# Shaping a nanobody against an HD/PDEase domain protein

The target is an HD/PDEase domain-containing protein from Pseudomonadota. Its site is mostly helical, mixing polar and nonpolar side chains, with loops contributing the rest.

Target sequence: MGREAALTKGTAAQSIGDKSPRHRSSTQLERTLMPASVFAPLITLASELLPHALEPSDDGAHDLAHLQRVWHNVRTLQAEEGGDVEVLLAAVLLHDCVAVEKNSPLRSQASRLAAEKAANVLAELDWHESKIAAVAHAIEAHSFSANITPLTLEAKLVQDADRLDSLGMLGVARTFYVAGRMGSALYDPLDPEAKARDYDDKRFCLDHFQTKLLHLAKGFQTRAGQRLAQIRHQRLQGFMEQFKEEIGIA

Starting nanobody: QVQLVESGGGMVQPGGSLRLSCAASGFTFSDYSISWVRRAPGKGPEWVSVISSNGGLTSYADSVEGRFTISRDNAKNTLYLQMNSLKPEDTALYYCARFDVTLGEYRRYWGQGTQVTVSS

A model of the two together, with the target as the first chain:
């Protein structure tokens, strides 16, 4: 069983961390208390930050699952590379606190705005200014498309941890999920490998592997991140090989 | 020197509206995201809203979403907050704020604030 399977139900010990003077609804409180335990051992800190990380939505569990996987990745990286665990948790929990759609032309601005929102939240919680700055920088630099160089260990770890969530079998699963919602075909039955045509990854899901997924393992910031990215890249290559065998072209 | 000057506060009845302004000088306004922050009597600061440097992206605290609208006019170096459906709990001193996060530094700039009082 992969390390990600431990996250399947989101069940966990509860902690109380609501610092708002306003009363929360029972549903909103439940969402805050239950998810904080998945960020052990820093459950108290997680309970303070999660109300600012999650938007009220029908898909709250999906947002939590992403945060939990990125936290798992950052802890794996931190075990090898070091880094301030409180800065890492705060950056992970708040890095997507200003959300835009995946293909939005505003994605390059979203990380900067998320950093500013996070800085305000941490100031409300009386964090030391140097830790606020470290968290804000890690959030601002976490998005590769923002083109802001991660200059601290924590910023490098958060960028690597977030990018790992798009690689390997998670990348495969997301690609087919999105293709199904778009009505894309699995592959072109007349030319599955695009040998006589240009790639068209909006029409053919398999093309997207060649145009995007097989290139994601490059440019990782830390030695541990590069190693894990290569492992996940190899899993993707193995999937591609087996898929081609099953459709009769390998 | 960075200056931020808030205006447009006042007394209103519950359900009323106000529009706050923030005049910026001493820096290139169009290069920065700007926030509204409020401080109710006897309480610490509470973040209200933020707008990106070109105005294309906004975010709001849950307590004001759907009622408040942040905007900016970069040609006039001015930030705005349109506040509708005001409630007594919106009573606070409102500041516009610029936060700088640069290479291990965190600096805050804000004005003197403008008072908003919502009461019957």
């Amino acid at each position: 069983m992969g390390r990600e399977a431990a996250l399947t139900k989101g069940t966990a010990a509860q902690s109380i961390g609501d610092k708002s003077p306003r009363h929360r609804s029972s549903t909103q409180l439940e969402r805050t208390l239950m998810p904080a335990s998945v960020f052990a051992p820093l459950i108290t800190l997680a309970s303070e930050l999660l109300p600012h990380a999650l938007e009220p939505s029908d898909d709250g569990a999906h947002d939590l699952a992403h945060l939990q996987r990125v936290w798992h990745n950052v802890r794996t990286l931190q075990a090898e590379e070091g880094g301030d665990v409180e800065v890492l948790l705060a950056a992970v929990l708040l890095h997507d606190c200003v959300a835009v759609e995946k293909n939005s032309p505003l994605r390059s601005q979203a990380s900067r705005l998320a950093a500013e929102k996070a800085a305000n939240v941490l100031a409300e919680l009386d964090w030391h200014e140097s830790k606020i700055a470290a968290v804000a920088h890690a959030i601002e630099a976490h998005s590769f498309s923002a083109n802001i160089t991660p200059l601290t260990l924590e910023a490098k770890l958060v960028q690597d941890a977030d990018r790992l969530d798009s690689l390997g079998m998670l990348g495969v699963a997301r690609t087919f999920y999105v293709a199904g919602r778009m009505g894309s075909a699995l592959y072109d039955p007349l030319d599955p490998e695009a040998k006589a045509r240009d790639y068209d990854d909006k029409r053919f899901c398999l093309d997207h592997f060649q145009t995007k997924l097989l290139h994601l393992a490059k440019g990782f910031q830390t030695r541990a991140g590069q190693r894990l990215a290569q492992i996940r890249h190899q899993r993707l290559q193995g999937f591609m090989e087996q898929f081609k065998e099953e459709i009769g072209i390998a | 020197q960075v200056q931020l000057v808030e205006s447009g506060g006042g007394m209103v009845q519950p359900g009323g509206s106000l529009r706050l302004s923030c005049a910026a000088s001493g820096f290139t306004f169009s290069d920065y995201s700007i926030s509204w922050v409020r401080r109710a009597p006897g309480k610490g600061p509470e973040w209200v809203s933020v707008i990106s440097s070109n105005g294309g992206l906004t975010s709001y605290a849950d307590s004001v979403e759907g009622r408040f609208t942040i905007s900016r006019d970069n040609a006039k170096n001015t930030l705005y907050l349109q506040m509708n459906s005001l409630k007594p709990e919106d009573t606070a001193l409102y500041y516009c704020a610029r936060f700088d996060v640069t290479l291990g530094e965190y600096r805050r700039y804000w004005g003197q604030g403008t008072q908003v009082t919502v009461s019957s």

All structures and effects on binding are computed, reflecting how a structure prediction judges the interface, and none is measured. Numbering runs sequentially along each chain, without an antibody scheme. Each variant modifies the template, the best design so far. Replaced residues always belong to the binder, and their contact partners to the target.

## 1. I34M, N54D, F99K

I34 in CDR1 grazes target E116, N54 in CDR2 grazes Q109, and F99 in CDR3 rests against E116. Computed binding goes down sharply, and no reliable pose emerges. A lysine near a glutamate looks attractive, but that pairing does not carry this combination.

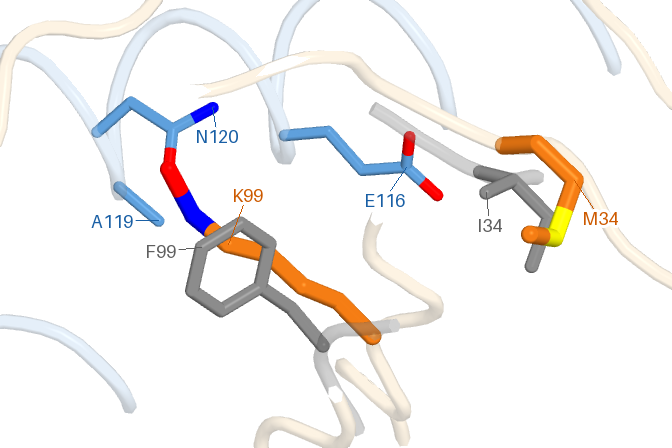
F99K and I34M, with old side chains gray, new ones orange, and target E116, A119 and N120 blue. Here and below, any dashes link polar atoms that lie close in one sampled model; some don't hold up in repeat predictions, and the text doesn't count them.

## 2. F99N, L103P

Within CDR3, F99 lies against target E116 and L103 against L151. The variant comes out ahead in the prediction and becomes the template.

N99 hydrogen-bonds to E116 and N120, while P103 touches H137 as well as L151. As the pose shifts, binder S33 and S35 lose their bonds to E116, S35 bonds to N120, and S59 to K117. An amide probably suits these polar partners better than a phenyl ring, though the proline may also contribute.

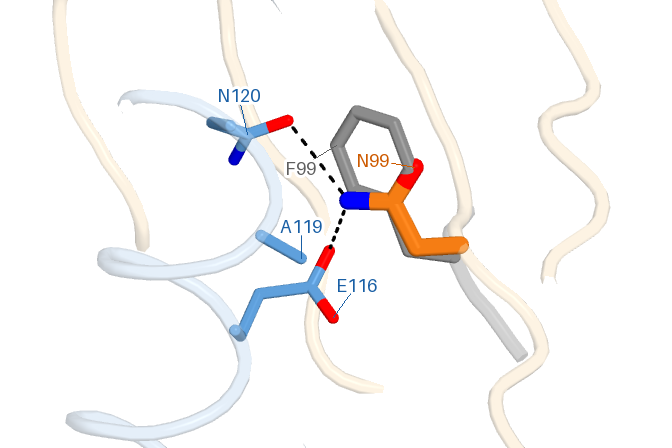
F99N beside target E116, A119 and N120.

## 3. S35F, S59T, R108S

All three old residues make hydrogen bonds: S35 in CDR1 and R108 in CDR3 to target N120, and S59 in CDR2 to E55 and K117. The variant falls far behind in the prediction and cannot be placed reliably. Disrupted bonding around N120 is a plausible cause.

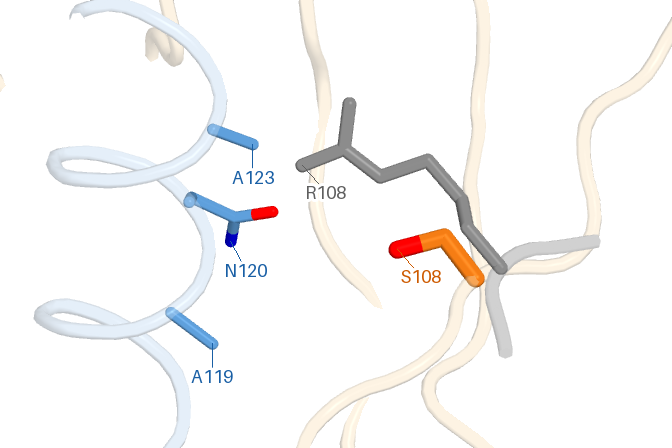
R108S, overlaid on the template's pose, near target N120 and A123.

## 4. N99F, D100A, P103G

In CDR3, N99 bonds to target E116 and N120, P103 meets H137 and L151, and D100 has no lasting partner. Computed binding goes down.

F99 lies against A115, E116 and A136 without the amide's bonds, while A100 and G103 make no steady contact. Either the lost bonds or a looser, glycine-bearing loop could be responsible.

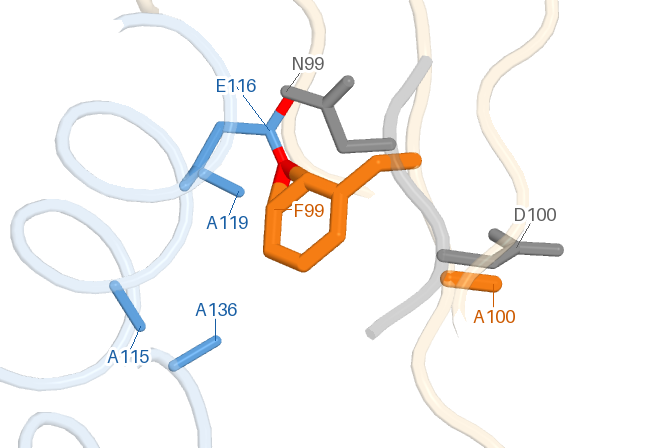
N99F and D100A near target A115, E116 and A136, with the template overlaid on the new pose.

## 5. S33R, S59D, Y106W

S33 in CDR1 touches target E116, S59 bonds to E55 and K117, and Y106 in CDR3 rests on A119, E129 and I132. Computed binding drops steeply, leaving no dependable pose. The larger residues may crowd the interface, and aspartate may repel E55.

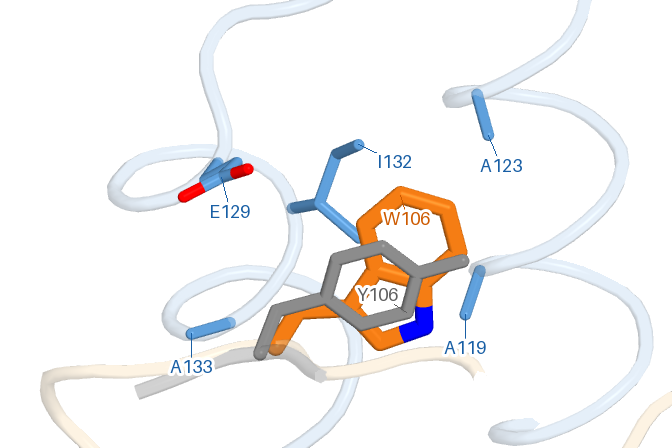
Y106W, overlaid on the template's pose, beside target A119, E129 and I132.

## 6. S53Y, N54D, V101I

In CDR2, S53 has no steady partner and N54 brushes target Q109; V101 in CDR3 touches A133 and A136. Computed binding goes up, and all three replacements enter the template.

In the shifted pose, D54 hydrogen-bonds to Q109, I101 meets E116 and A136, and Y53 remains unengaged. The carboxylate's new bond or isoleucine's extra bulk could explain the gain.

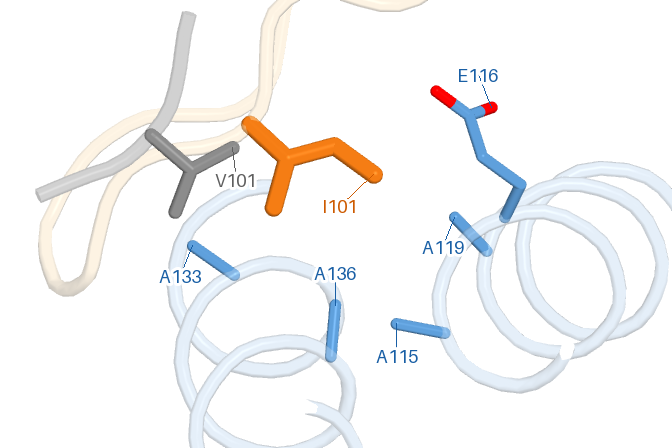
V101I among target E116, A133 and A136.

## 7. P103F, R107Y

P103 sits against target H137 and L151, while R107, also in CDR3, makes no lasting contact. This pair comes out far behind in the prediction, without a credible pose. Phenylalanine may be too large here, or the loop may need proline's rigidity.

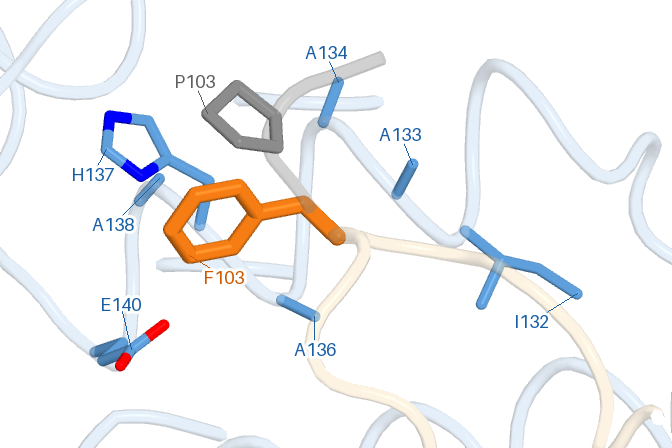
P103F, overlaid on the template's pose, near target A133 and H137.

## 8. T58V, Y106G

T58 in CDR2 skims target L113, while Y106 spreads across A119, A123, E129, I132 and A133. Computed binding goes far down, and placement becomes uncertain. Stripping away the broad aromatic contact is the likelier cause, although T58V is not tested separately.

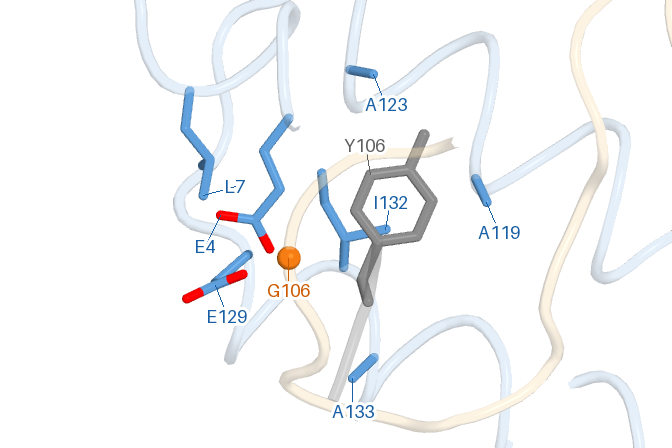
Y106G, overlaid on the template's pose, facing target A119, E129 and I132.

## 9. S59T, I101F

S59 bonds to target E55, and I101 contacts E116 and A136. The variant comes out behind in the prediction.

T59 loses that bond and only brushes V98 and L113. F101 extends its reach to R112 and A115 as the pose moves. The wider contact may not repay the lost bond, or the ring may fit awkwardly.

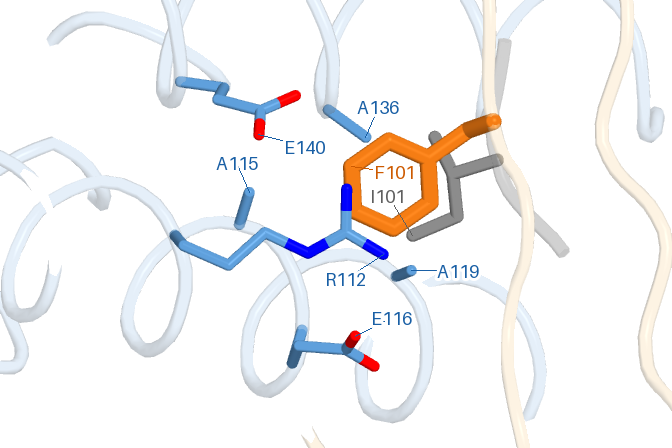
I101F beside target R112, A115, E116 and A136.

## 10. N99F, I101V, P103A

N99 bonds to target E116 and N120, I101 touches E116 and A136, and P103 meets H137 and L151. Computed binding falls a long way.

V101 touches A136 and H137, and A103 keeps proline's partners. F99 merely leans on E116, which now bonds to binder S33 and S35, and binder R108 loses its bond to N120. As in variant 4, losing the amide's bonds is a likely cost.

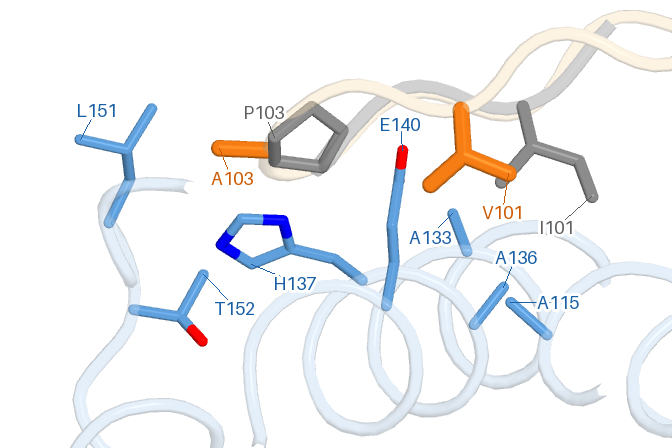
I101V and P103A near target A136, H137 and L151.

## 11. D54S, G56D

In CDR2, D54 bonds to target Q109, and G56 lightly touches L106 and Q109. The prediction comes out about level, so the template stays.

S54 keeps the Q109 bond, and D56 settles against L106. This suggests that hydrogen bonding at binder position 54 need not involve a charge.

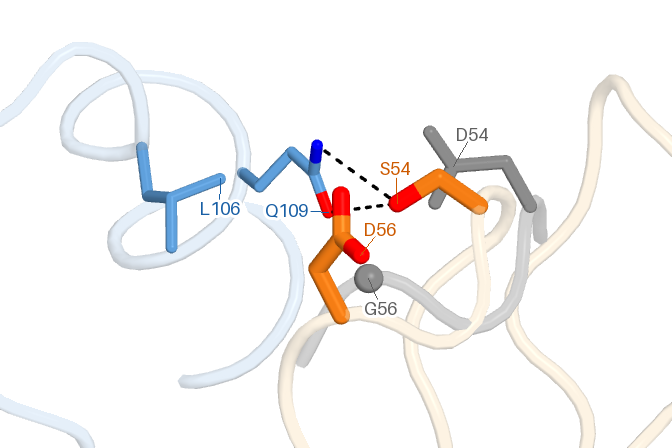
D54S and G56D beside target L106 and Q109.

## 12. T102S, R108L, Y109F

In CDR3, T102 grazes target A133, R108 bonds to N120, and binder Y109 has no steady partner. Here computed binding goes down.

S102 and F109 behave like their predecessors, but L108 loses touch with the target. Leucine's side chain cannot hydrogen-bond, making the missing N120 bond the simplest explanation.

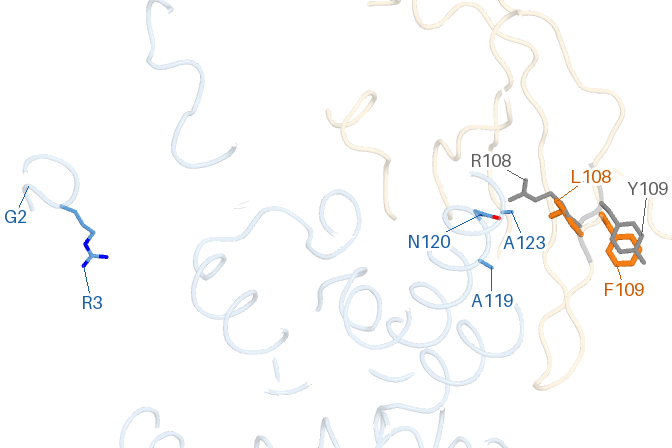
R108L and Y109F near target A119, N120 and A123.

## 13. S33D, R108S

S33 rests against target E116, and R108 bonds to N120. The variant lands far behind in the prediction, with no trustworthy pose. Aspartate probably repels E116, while serine is likely too short to stand in for arginine.

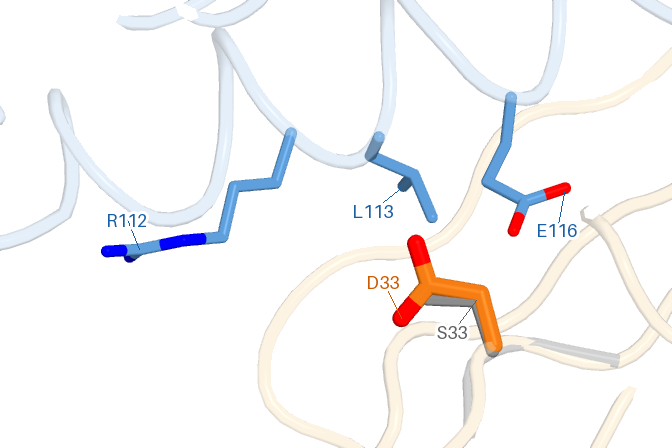
S33D, overlaid on the template's pose, near target R112, L113 and E116.

## 14. S52R, L57K

In CDR2, S52 skims target Q109 and L113, while L57 nestles against V100, L106, Q109 and A110. Computed binding goes down heavily, and no convincing complex forms. Long, charged side chains probably suit this largely nonpolar patch poorly.

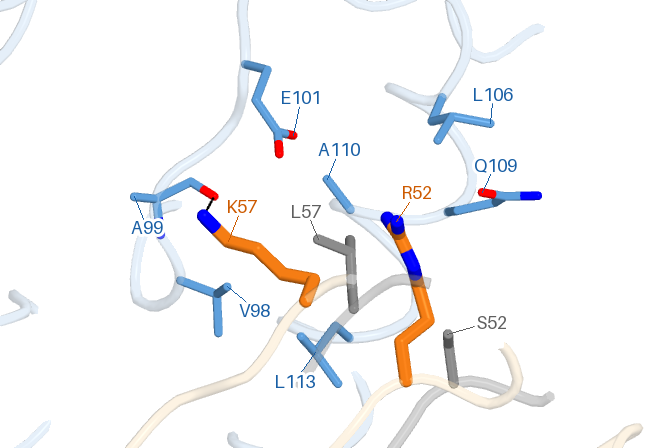
S52R and L57K near target L106, Q109, A110 and L113.

## 15. I34M, Y53R

Neither I34 in CDR1 nor Y53 in CDR2 holds a steady target contact. The variant comes out ahead in the prediction and is the new template.

M34 still has no partner, and R53 sits near target R112, normally an unfavorable meeting of positive charges. These contacts do not explain the gain. The pose shifts and binder S59 regains its K117 bond, so the benefit may be indirect.

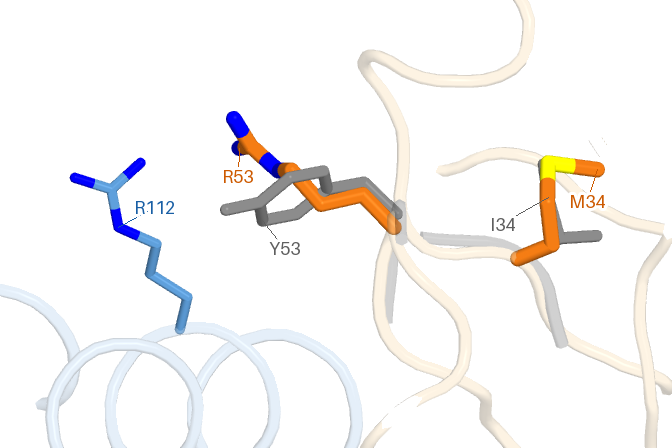
Y53R and I34M, shown with target R112.

## 16. S52R, Y106D

S52 brushes target Q109 and L113, and Y106 covers A119, E129, I132 and A133. The prediction puts this variant far behind, its pose unresolved. Aspartate removes the ring and may repel E129, while arginine may not fit at position 52.

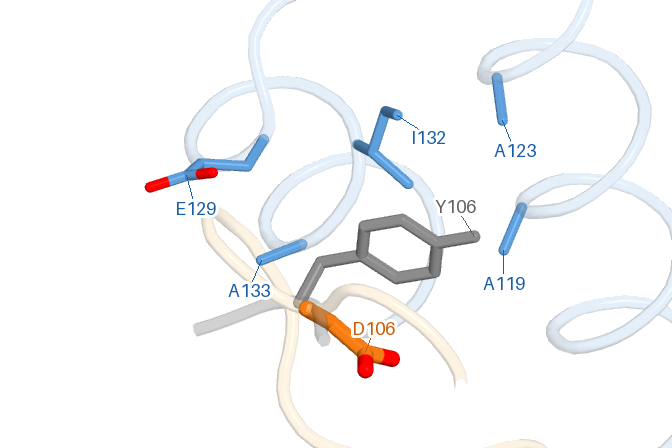
Y106D, overlaid on the template's pose, facing target A119, E129 and I132.

## 17. N99K, P103N, Y106M

N99 bonds to target E116 and N120, P103 touches H137 and L151, and Y106 lies across the patch around I132. Computed binding goes down sharply, with no reliable placement. Disturbing these CDR3 contacts together probably removes too much support.

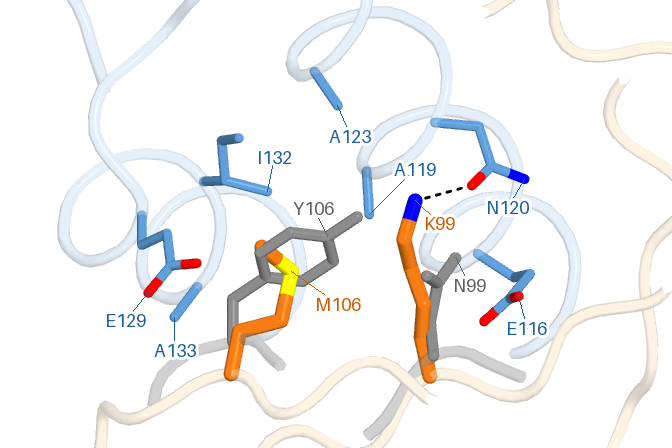
Y106M and N99K, overlaid on the template's pose, near target E116, N120 and I132.

## What this target wants

The best design is variant 15, carrying I34M, S53R, N54D, F99N, V101I and L103P. It comes out far ahead of the start in the prediction, with moderate confidence in its modelled interface.

Final nanobody: QVQLVESGGGMVQPGGSLRLSCAASGFTFSDYSMSWVRRAPGKGPEWVSVISRDGGLTSYADSVEGRFTISRDNAKNTLYLQMNSLKPEDTALYYCARNDITPGEYRRYWGQGTQVTVSS

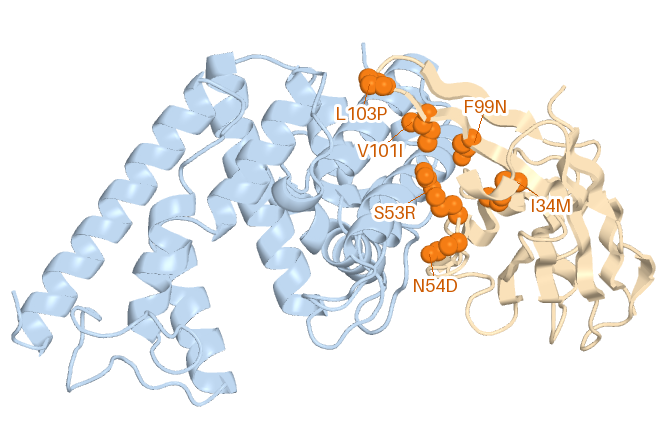
The final complex, with the target pale blue, the binder pale orange, and side chains that differ from the start as orange spheres.

The predictions favor a polar center, where binder S35 and N99 hydrogen-bond to target E116 and N120, and binder R108 reaches N120. Small polar residues suit the flanks: binder S59 facing E55 and K117, and aspartate or serine at position 54 facing Q109.

Around these bonds, they favor well-fitted packing. In the binder, this means Y106 across the target's I132 patch, an aliphatic residue at 101 against A136, compact P103 against H137 and L151, and L57 against V100 and L106. Binder V50 and framework W47 also contribute contacts but are never varied.

The predictions disfavor variants that replace binder Y106, N99 or R108, put acids beside target glutamates, bring long positive side chains to positions 52 and 57, or place phenylalanine at 35, 101 or 103. Because replacements always come in groups, each single-position preference remains an inference.